Designing a small binder for a Mur ligase C-terminal domain

How does a small helical protein grip a surface that is part oily and part charged? That was the problem posed by this site on a Mur ligase C-terminal domain-containing protein from Bacteroidota, where hydrophobic side chains from strands, a helix and a loop lay among lysines, aspartates and an arginine.

The target sequence: MTHNADSTVYTDFAHAPSKVMATLAAIKEQNSGKHIIACLELHTYSSLSPNFLPQYKNTLNLADKAIVFYSKHASEIKRLETLKDHEIKSAFNRADLVVAKTKEDLETFFGFRLNNTIVVFMSSGNFDNLDIKKLSATIIN

The starting binder, of 85 residues: SLQRELERAVREFERYRRRNRDEYANNIEASFGLFALKRAERGEATEDSERVAERAERRSGGDPRLRRIRELVRARREEQLRAAA

Folding the sequences together gives this model.
Amino acid sequence: MTHNADSTVYTDFAHAPSKVMATLAAIKEQNSGKHIIACLELHTYSSLSPNFLPQYKNTLNLADKAIVFYSKHASEIKRLETLKDHEIKSAFNRADLVVAKTKEDLETFFGFRLNNTIVVFMSSGNFDNLDIKKLSATIIN
Amino acid sequence: SLQRELERAVREFERYRRRNRDEYANNIEASFGLFALKRAERGEATEDSERVAERAERRSGGDPRLRRIRELVRARREEQLRAAA
């Protein structure tokens, strides 16, 4: 029996907590029955701040898998104290949240073709110059 | 050595990925497993790396390749803990 392997990659400029939640809700509504992988970059001064980070609580809950990209390069440039993985996972209230730290980490996650899957990249940045078009081709083809 | 085993495991799993691009059943869990394995290979395994690998193996229904990954991640983690003592 042939499966209809219809996977889609979304990119969205959403990065603030309420925008992240709204984007996932819209995508889930448009893609009923598909597996959703959310990948959010923590890039702004606000999202990298321990005092602001808890505002992300439960914002990724509509995704079946959640990845947060937290580059030490970005935090070093902004001269911010480095967040620990457990602090990020606690702020999102999601124990199975995975913290990626380099674009190689993301290339590893998306190095396979996926079936019946939506991948949503959400960022105000570019995931340290990640080639999302190349990853999209791998995911879909 | 464990380092050599890890390096070989990364190469073997990446080769497996290329050969099995159309194998949909375990591809998501394979991505999580490989992520944990690469962290272990770089000497950056944490307790979370073990949890990621364990979760991937379980969710795959006990895939032997993901079980091997979990074993290697745990072995590296144990080595790191002994070195820190």
């Amino acid at each position: 029996m042939t499966h209809n392997a219809d996977s889609t990659v979304y990119t969205d400029f959403a990065h603030a907590p309420s925008k992240v939640m709204a984007t996932l809700a819209a995508i889930k509504e448009q893609n009923s029955g598909k597996h959703i992988i959310a990948c959010l970059e923590l890039h702004t001064y606000s999202s990298l701040s321990p005092n602001f980070l808890p505002q992300y609580k439960n914002t990724l809950n509509l995704a079946d898998k959640a990845i947060v990209f937290y580059s030490k390069h970005a935090s070093e440039i902004k001269r911010l104290e480095t967040l620990k993985d457990h602090e990020i996972k606690s702020a999102f209230n999601r124990a199975d949240l995975v913290v990626a730290k380099t674009k190689e980490d993301l290339e590893t996650f998306f190095g396979f073709r996926l079936n019946n899957t939506i991948v949503v990249f959400m960022s105000s940045g570019n995931f340290d110059n990640l080639d999302i078009k190349k990853l999209s081709a791998t995911i879909i083809n | 050595s464990l380092q050599r085993e890890l390096e070989r495991a990364v190469r073997e799993f990446e080769r497996y990925r290329r050969r099995n691009r159309d194998e949909y059943a375990n591809n998501i869990e394979a991505s999580f497993g490989l992520f944990a394995l690469k962290r272990a290979e770089r000497g950056e395994a944490t307790e979370d790396s073990e949890r990621v690998a364990e979760r991937a193996e379980r969710r795959s229904g006990g895939d032997p390749r993901l079980r091997r990954i979990r074993e290697l991640v745990r072995a590296r983690r144990e080595e790191q803990l002994r070195a820190a003592a």

All structures and effects of sequence changes were inferred by computation, and none was measured. Each mutant was made from the best binder so far, the parent, and compared with it.

We begin with Asn27→Ile/Phe35→Gln/Arg42→Tyr. The binder's loop residue Asn27 touched the target's Phe112 and hydrogen-bonded to its Arg113 backbone. On the binder's second helix, Phe35 lay against the target's Val98, Asp105 and Phe109, and Arg42 paired with that aspartate. The predicted verdict was a badly impaired binder, with no reliable placement on the target. Hydrophobic and polar contacts had been disturbed together, so no single replacement could be blamed.

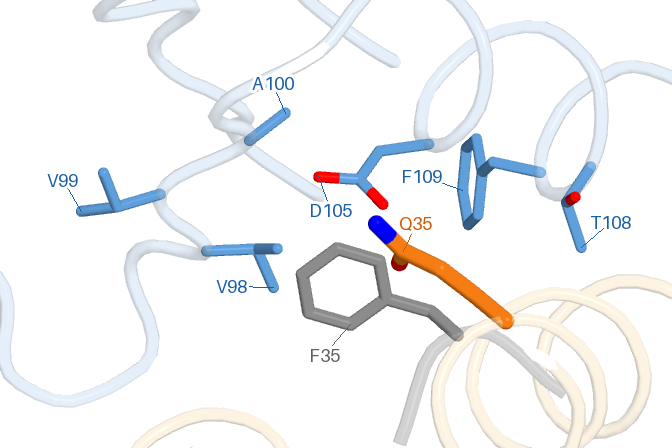
Phe35→Gln near the target's Val98, Asp105 and Phe109, with the old side chain gray, the new one orange and target residues blue. Only one of the repeated predictions is pictured each time, with dashes for its possible hydrogen bonds; the text follows the consensus of the predictions, so the two can differ.

Phe35→Ile changed that same ring alone. This mutant was predicted to bind worse. Isoleucine touched the target's Asp105, Thr108 and Phe109 but missed Val98, and the binder's Asn27 lost its contacts. A short, branched side chain apparently could not span the patch as a ring did.

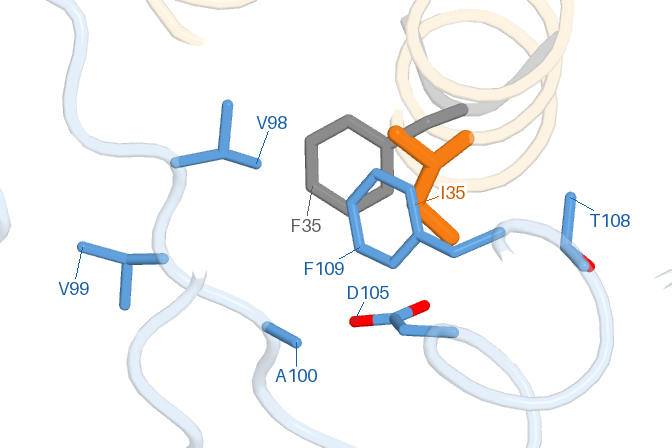
Phe35→Ile beside the target's Val98, Asp105, Thr108 and Phe109.

Arg21→Tyr/Phe35→Leu combined another replacement of the ring with one at a loop arginine that only grazed the target's Arg113, Thr138 and Asn141. In predicted binding it was far inferior to the parent, and no dependable complex emerged. Leucine may have shared isoleucine's shortcoming, though the tyrosine could also have contributed.

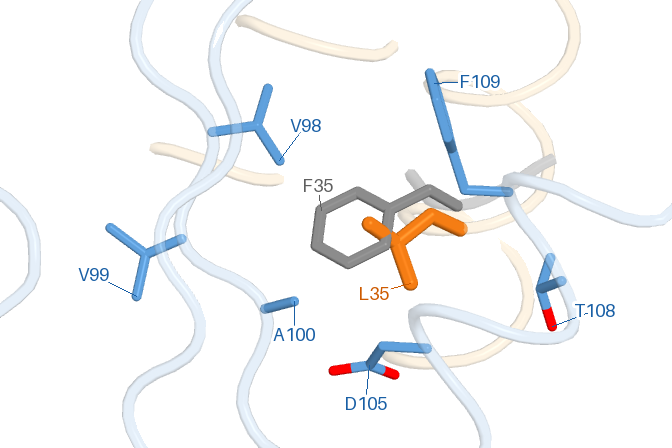
Phe35→Leu with the target's Val98, Asp105 and Phe109.

Leu34→Asn/Lys38→Glu altered second-helix residues that rested on the target's Thr108, the lysine also hydrogen-bonding to it. According to the model, affinity probably fell sharply, and the binding position became uncertain. Losing leucine's hydrophobic cover could have hurt, as could placing an acid near the target's Glu104.

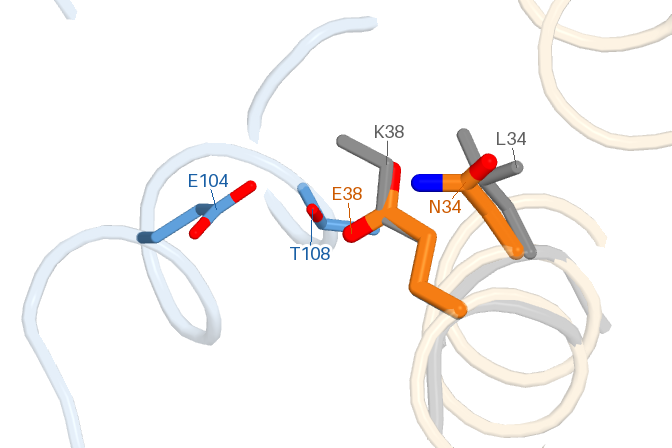
Leu34→Asn/Lys38→Glu, laid onto the parent's pose, near the target's Glu104 and Thr108.

Arg21→Tyr/Leu34→Phe/Lys38→Asn revisited the peripheral arginine and the same neighbors of the target's Thr108. It was expected to weaken binding greatly, and again gave no trustworthy arrangement. Keeping position 34 hydrophobic was not enough in this combination, but the culprit remained unclear.

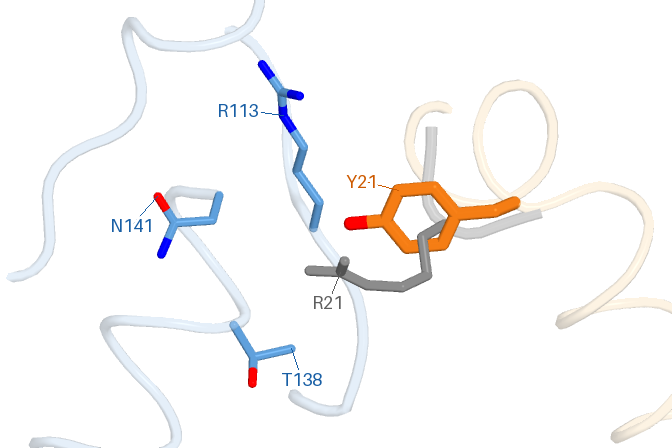
Arg21→Tyr near the target's Arg113, Thr138 and Asn141.

Tyr24→Gln replaced a loop residue that hydrogen-bonded to the target's Arg113 and lay against both it and Asn115. The calculation returned a roughly equivalent binder, and the parent was kept. Glutamine merely brushed Asn115, suggesting that the tyrosine's contacts had contributed little overall.

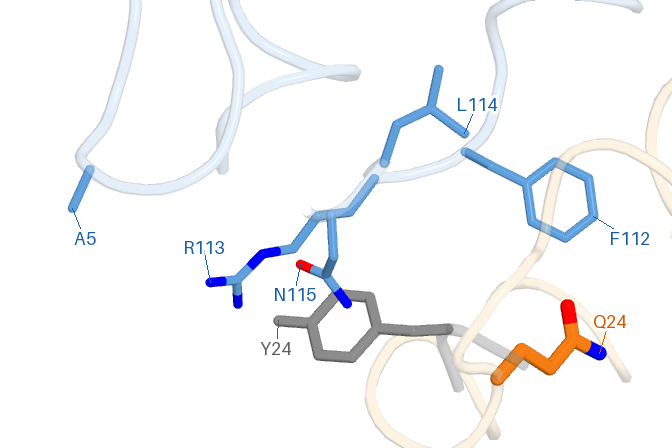
Tyr24→Gln beside the target's loop from Phe112 to Asn115.

Tyr24→Trp put a larger ring in place of that tyrosine. Here the prediction was poorer binding. Tryptophan scarcely reached the target's Phe112, and the binder's Arg17 lost touch with the target's Gly111. Since glutamine had given up the tyrosine's contacts harmlessly, the trouble was perhaps fitting so much bulk into the loop.

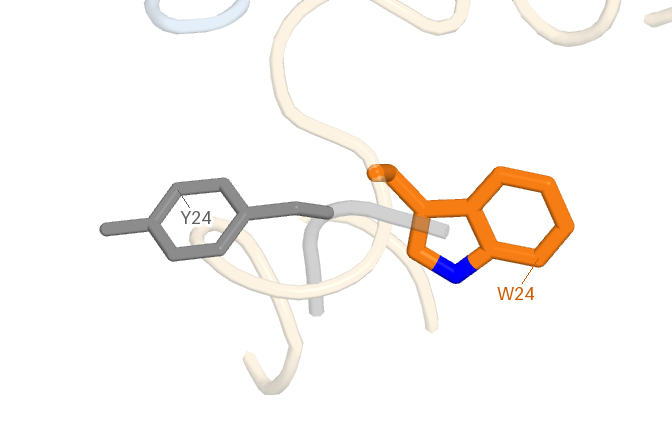
Tyr24→Trp, with the parent laid onto the new pose and no target residue close enough to be drawn.

Asp22→Glu/Arg42→Gln/Asp48→Pro changed binder residues that formed salt bridges with the target's Arg113, Asp105 and Lys89, respectively. Modelled binding fell far below the parent's, with no convincing docked structure. Removing charges may have mattered, and proline, lacking a backbone NH, may have disrupted the binder's third helix.

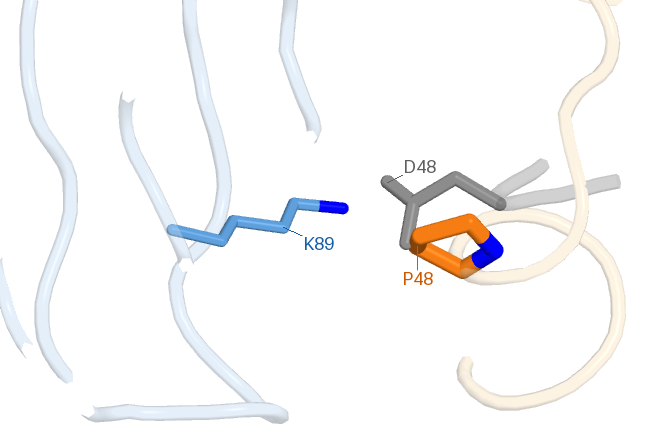
Asp48→Pro near the target's Lys89.

Next came Phe13→Ala/Ile28→Asp/Phe32→Lys. Phe13, on the first helix, hardly touched the target's Phe112. On the second, Ile28 met the target's His35, Ile37 and Lys65, while Phe32 met Lys65, Val98 and Phe109. The model indicated a steep loss of affinity and could not place the binder with confidence. Charges shed their water reluctantly, so putting them against this largely oily surface was a plausible cause.

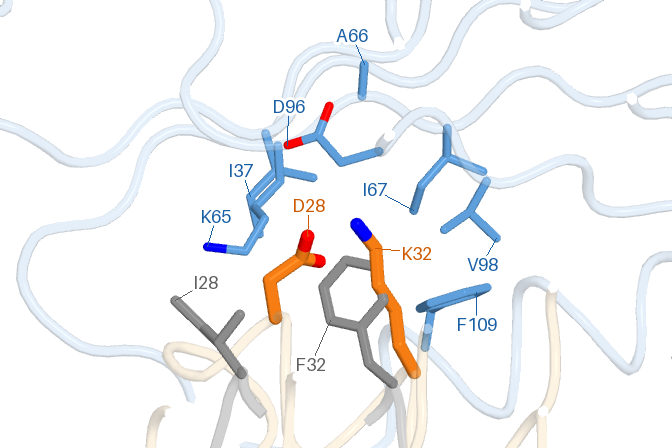
Ile28→Asp/Phe32→Lys, laid onto the parent's pose, facing the target's Ile37, Lys65, Val98 and Phe109.

Phe32→Thr/Phe35→Trp/Asp48→Glu changed both rings lying on the target's Val98 and Phe109, along with the partner of its Lys89. Binding was expected to be much weaker, and no reliable pose was found. Threonine might have left a gap where Phe32 had been, but the replacements could not be judged separately.

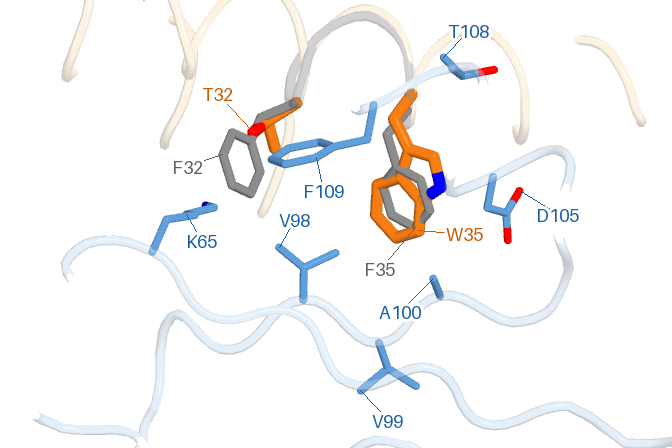
Phe32→Thr/Phe35→Trp near the target's Lys65, Val98, Asp105 and Phe109.

Phe13→Tyr/Ser31→Asp involved the ring skimming the target's Phe112 and a second-helix serine that sat on the target's Phe109 and hydrogen-bonded to its backbone. The computed verdict was severe impairment, with the binder's position left unresolved. Aspartate normally cannot donate a hydrogen bond as serine does, which offered a likely explanation, although the tyrosine was not ruled out.

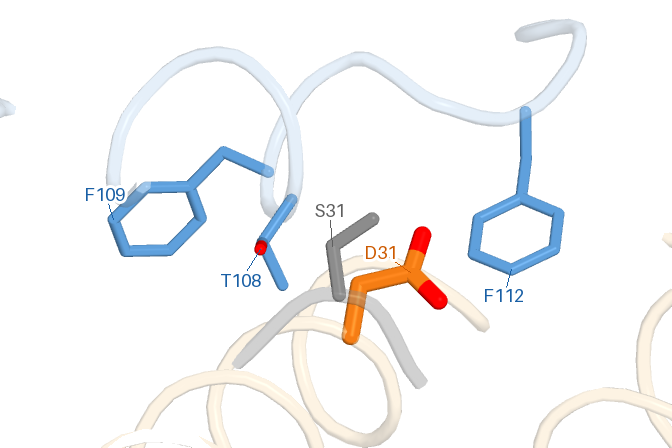
Ser31→Asp beside the target's Thr108, Phe109 and Phe112.

Ala30→Gly removed a second-helix methyl group that touched the target's Phe112. This mutant was predicted to bind better, and it became the parent. Glycine made no lasting contact itself, but the binder's Glu14 and Leu34 now reached Phe112, and its Phe32 reached the target's Ile67. Some contacts went, including the hydrogen bond from the binder's Lys38. Glycine usually destabilizes a helix, yet here the extra room seemed to let its neighbors settle more snugly.

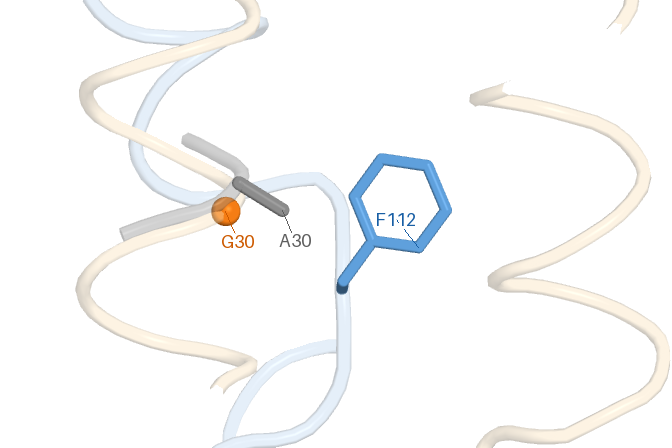
Ala30→Gly next to the target's Phe112.

Ile28→Glu, on this new parent, replaced a residue resting on the target's His35 and Lys65. Its predicted binding was far inferior. Glutamate kept those contacts and hydrogen-bonded to His35, but the binder shifted, its Glu29 parting from the target's Lys65 and its Phe32 from Ile67. A new hydrogen bond apparently could not pay for an acid in a hydrophobic position, in keeping with the earlier mutant containing Asp28.

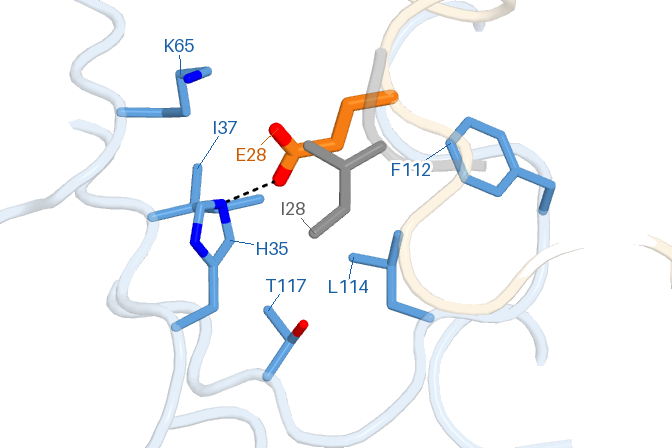
Ile28→Glu among the target's His35, Ile37 and Lys65.

Then came Arg21→Pro/Phe35→Trp. In the parent, Arg21 hydrogen-bonded to the backbone of the target's Asn141 but pressed against its like-charged Arg113, while Phe35 still covered Val98, Asp105 and Phe109. By the model's account affinity probably rose, and both replacements were carried forward. Tryptophan kept the ring's contacts and added a hydrogen bond to Asp105. Proline still touched Arg113, without the repulsion, and the binder's Ala25 gained contact with the target's Leu114 and a backbone hydrogen bond to Asn115. Either replacement could have helped, and tryptophan alone now seemed unlikely to explain the earlier loss with Thr32 and Glu48.

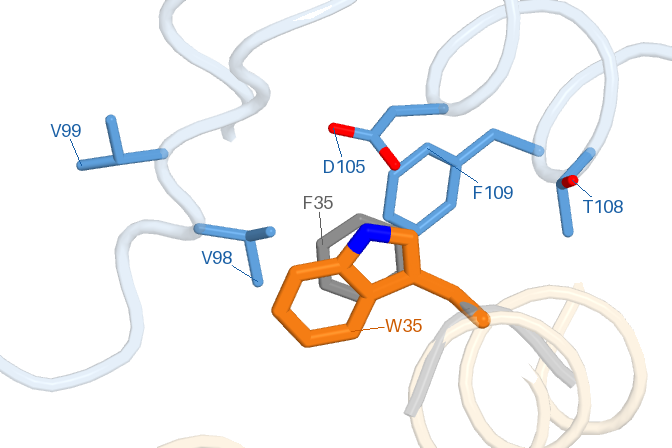
Phe35→Trp against the target's Val98, Asp105 and Phe109.

Arg17→Leu/Arg19→Glu/Glu29→Asp followed. On the first helix, Arg17 lay on the target's Phe112 and Arg19 had no regular target partner, while Glu29 on the second formed a salt bridge with the target's Lys65. The combination was expected to improve binding and became the parent. Leucine stayed on Phe112, Glu19 remained out of contact, and Asp29 barely reached Lys65. The binder's Asn26 gained a hydrogen bond to the target's Asn115, and its Ile28 reached Phe109. Leucine plausibly suited the aromatic ring, but no replacement was tested alone.

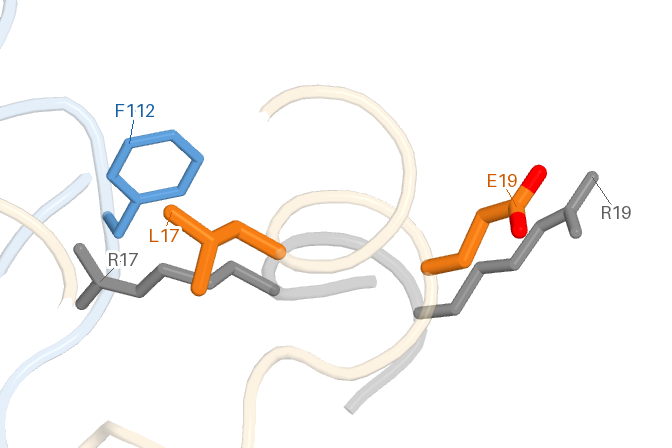
Arg17→Leu/Arg19→Glu, with the target's Phe112.

Asp22→Trp/Arg59→Gln removed the loop's salt bridge to the target's Arg113 and a third-helix charge uncomfortably near its Lys65. The prediction was an impaired binder. Tryptophan spread over the target's Met1, His3, Arg113 and Asn115, and glutamine hydrogen-bonded to Lys65, but the binder's Ile28 left Phe109. The new peripheral contacts perhaps failed to offset the lost salt bridge and central packing.

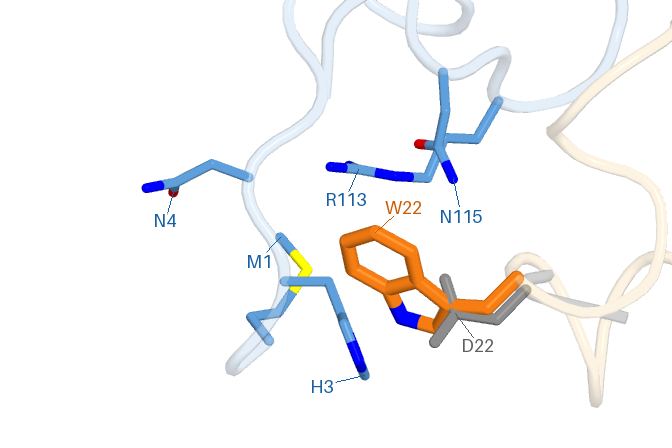
Asp22→Trp near the target's Met1, His3, Arg113 and Asn115.

The best design therefore carried Arg17→Leu/Arg19→Glu/Arg21→Pro/Glu29→Asp/Ala30→Gly/Phe35→Trp. It was predicted to bind far better than the starting binder, with a confidently modelled interface.

Its sequence: SLQRELERAVREFERYLRENPDEYANNIDGSFGLWALKRAERGEATEDSERVAERAERRSGGDPRLRRIRELVRARREEQLRAAA

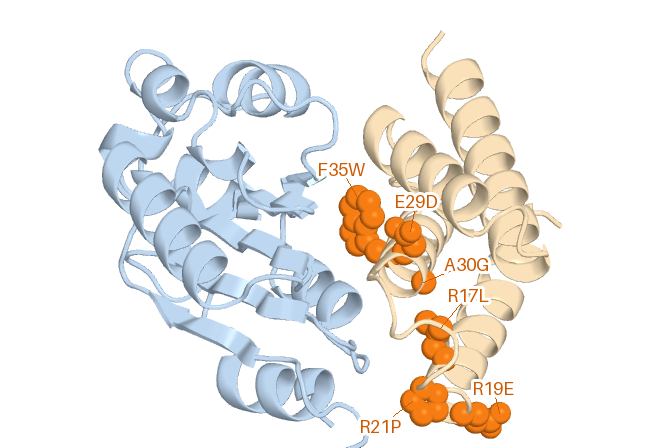
The final complex, with the target pale blue, the binder pale orange and side chains that differ from the start as orange spheres.

So what did this target want? The predictions favored a binder whose second helix covered the target's Phe109 and its neighbors, using hydrophobic Ile28 and Phe32 and a large aromatic at 35, where tryptophan could also hydrogen-bond to the target's Asp105. They favored glycine at binder position 30, with Leu17 and Leu34 on the target's Phe112. The binder's Ser31 donated a hydrogen bond to the target backbone, and its Asp22 and Asp48 paired with the target's Arg113 and Lys89. Support for positions 17, 22, 31, 32, 34 and 48 came only from contacts and combined replacements.

The clearest things to avoid in the binder were an acid at 28, isoleucine in place of the ring at 35, and tryptophan at 24. Across these predictions, added polar contacts at the rim did not make up for poorer packing on the hydrophobic center.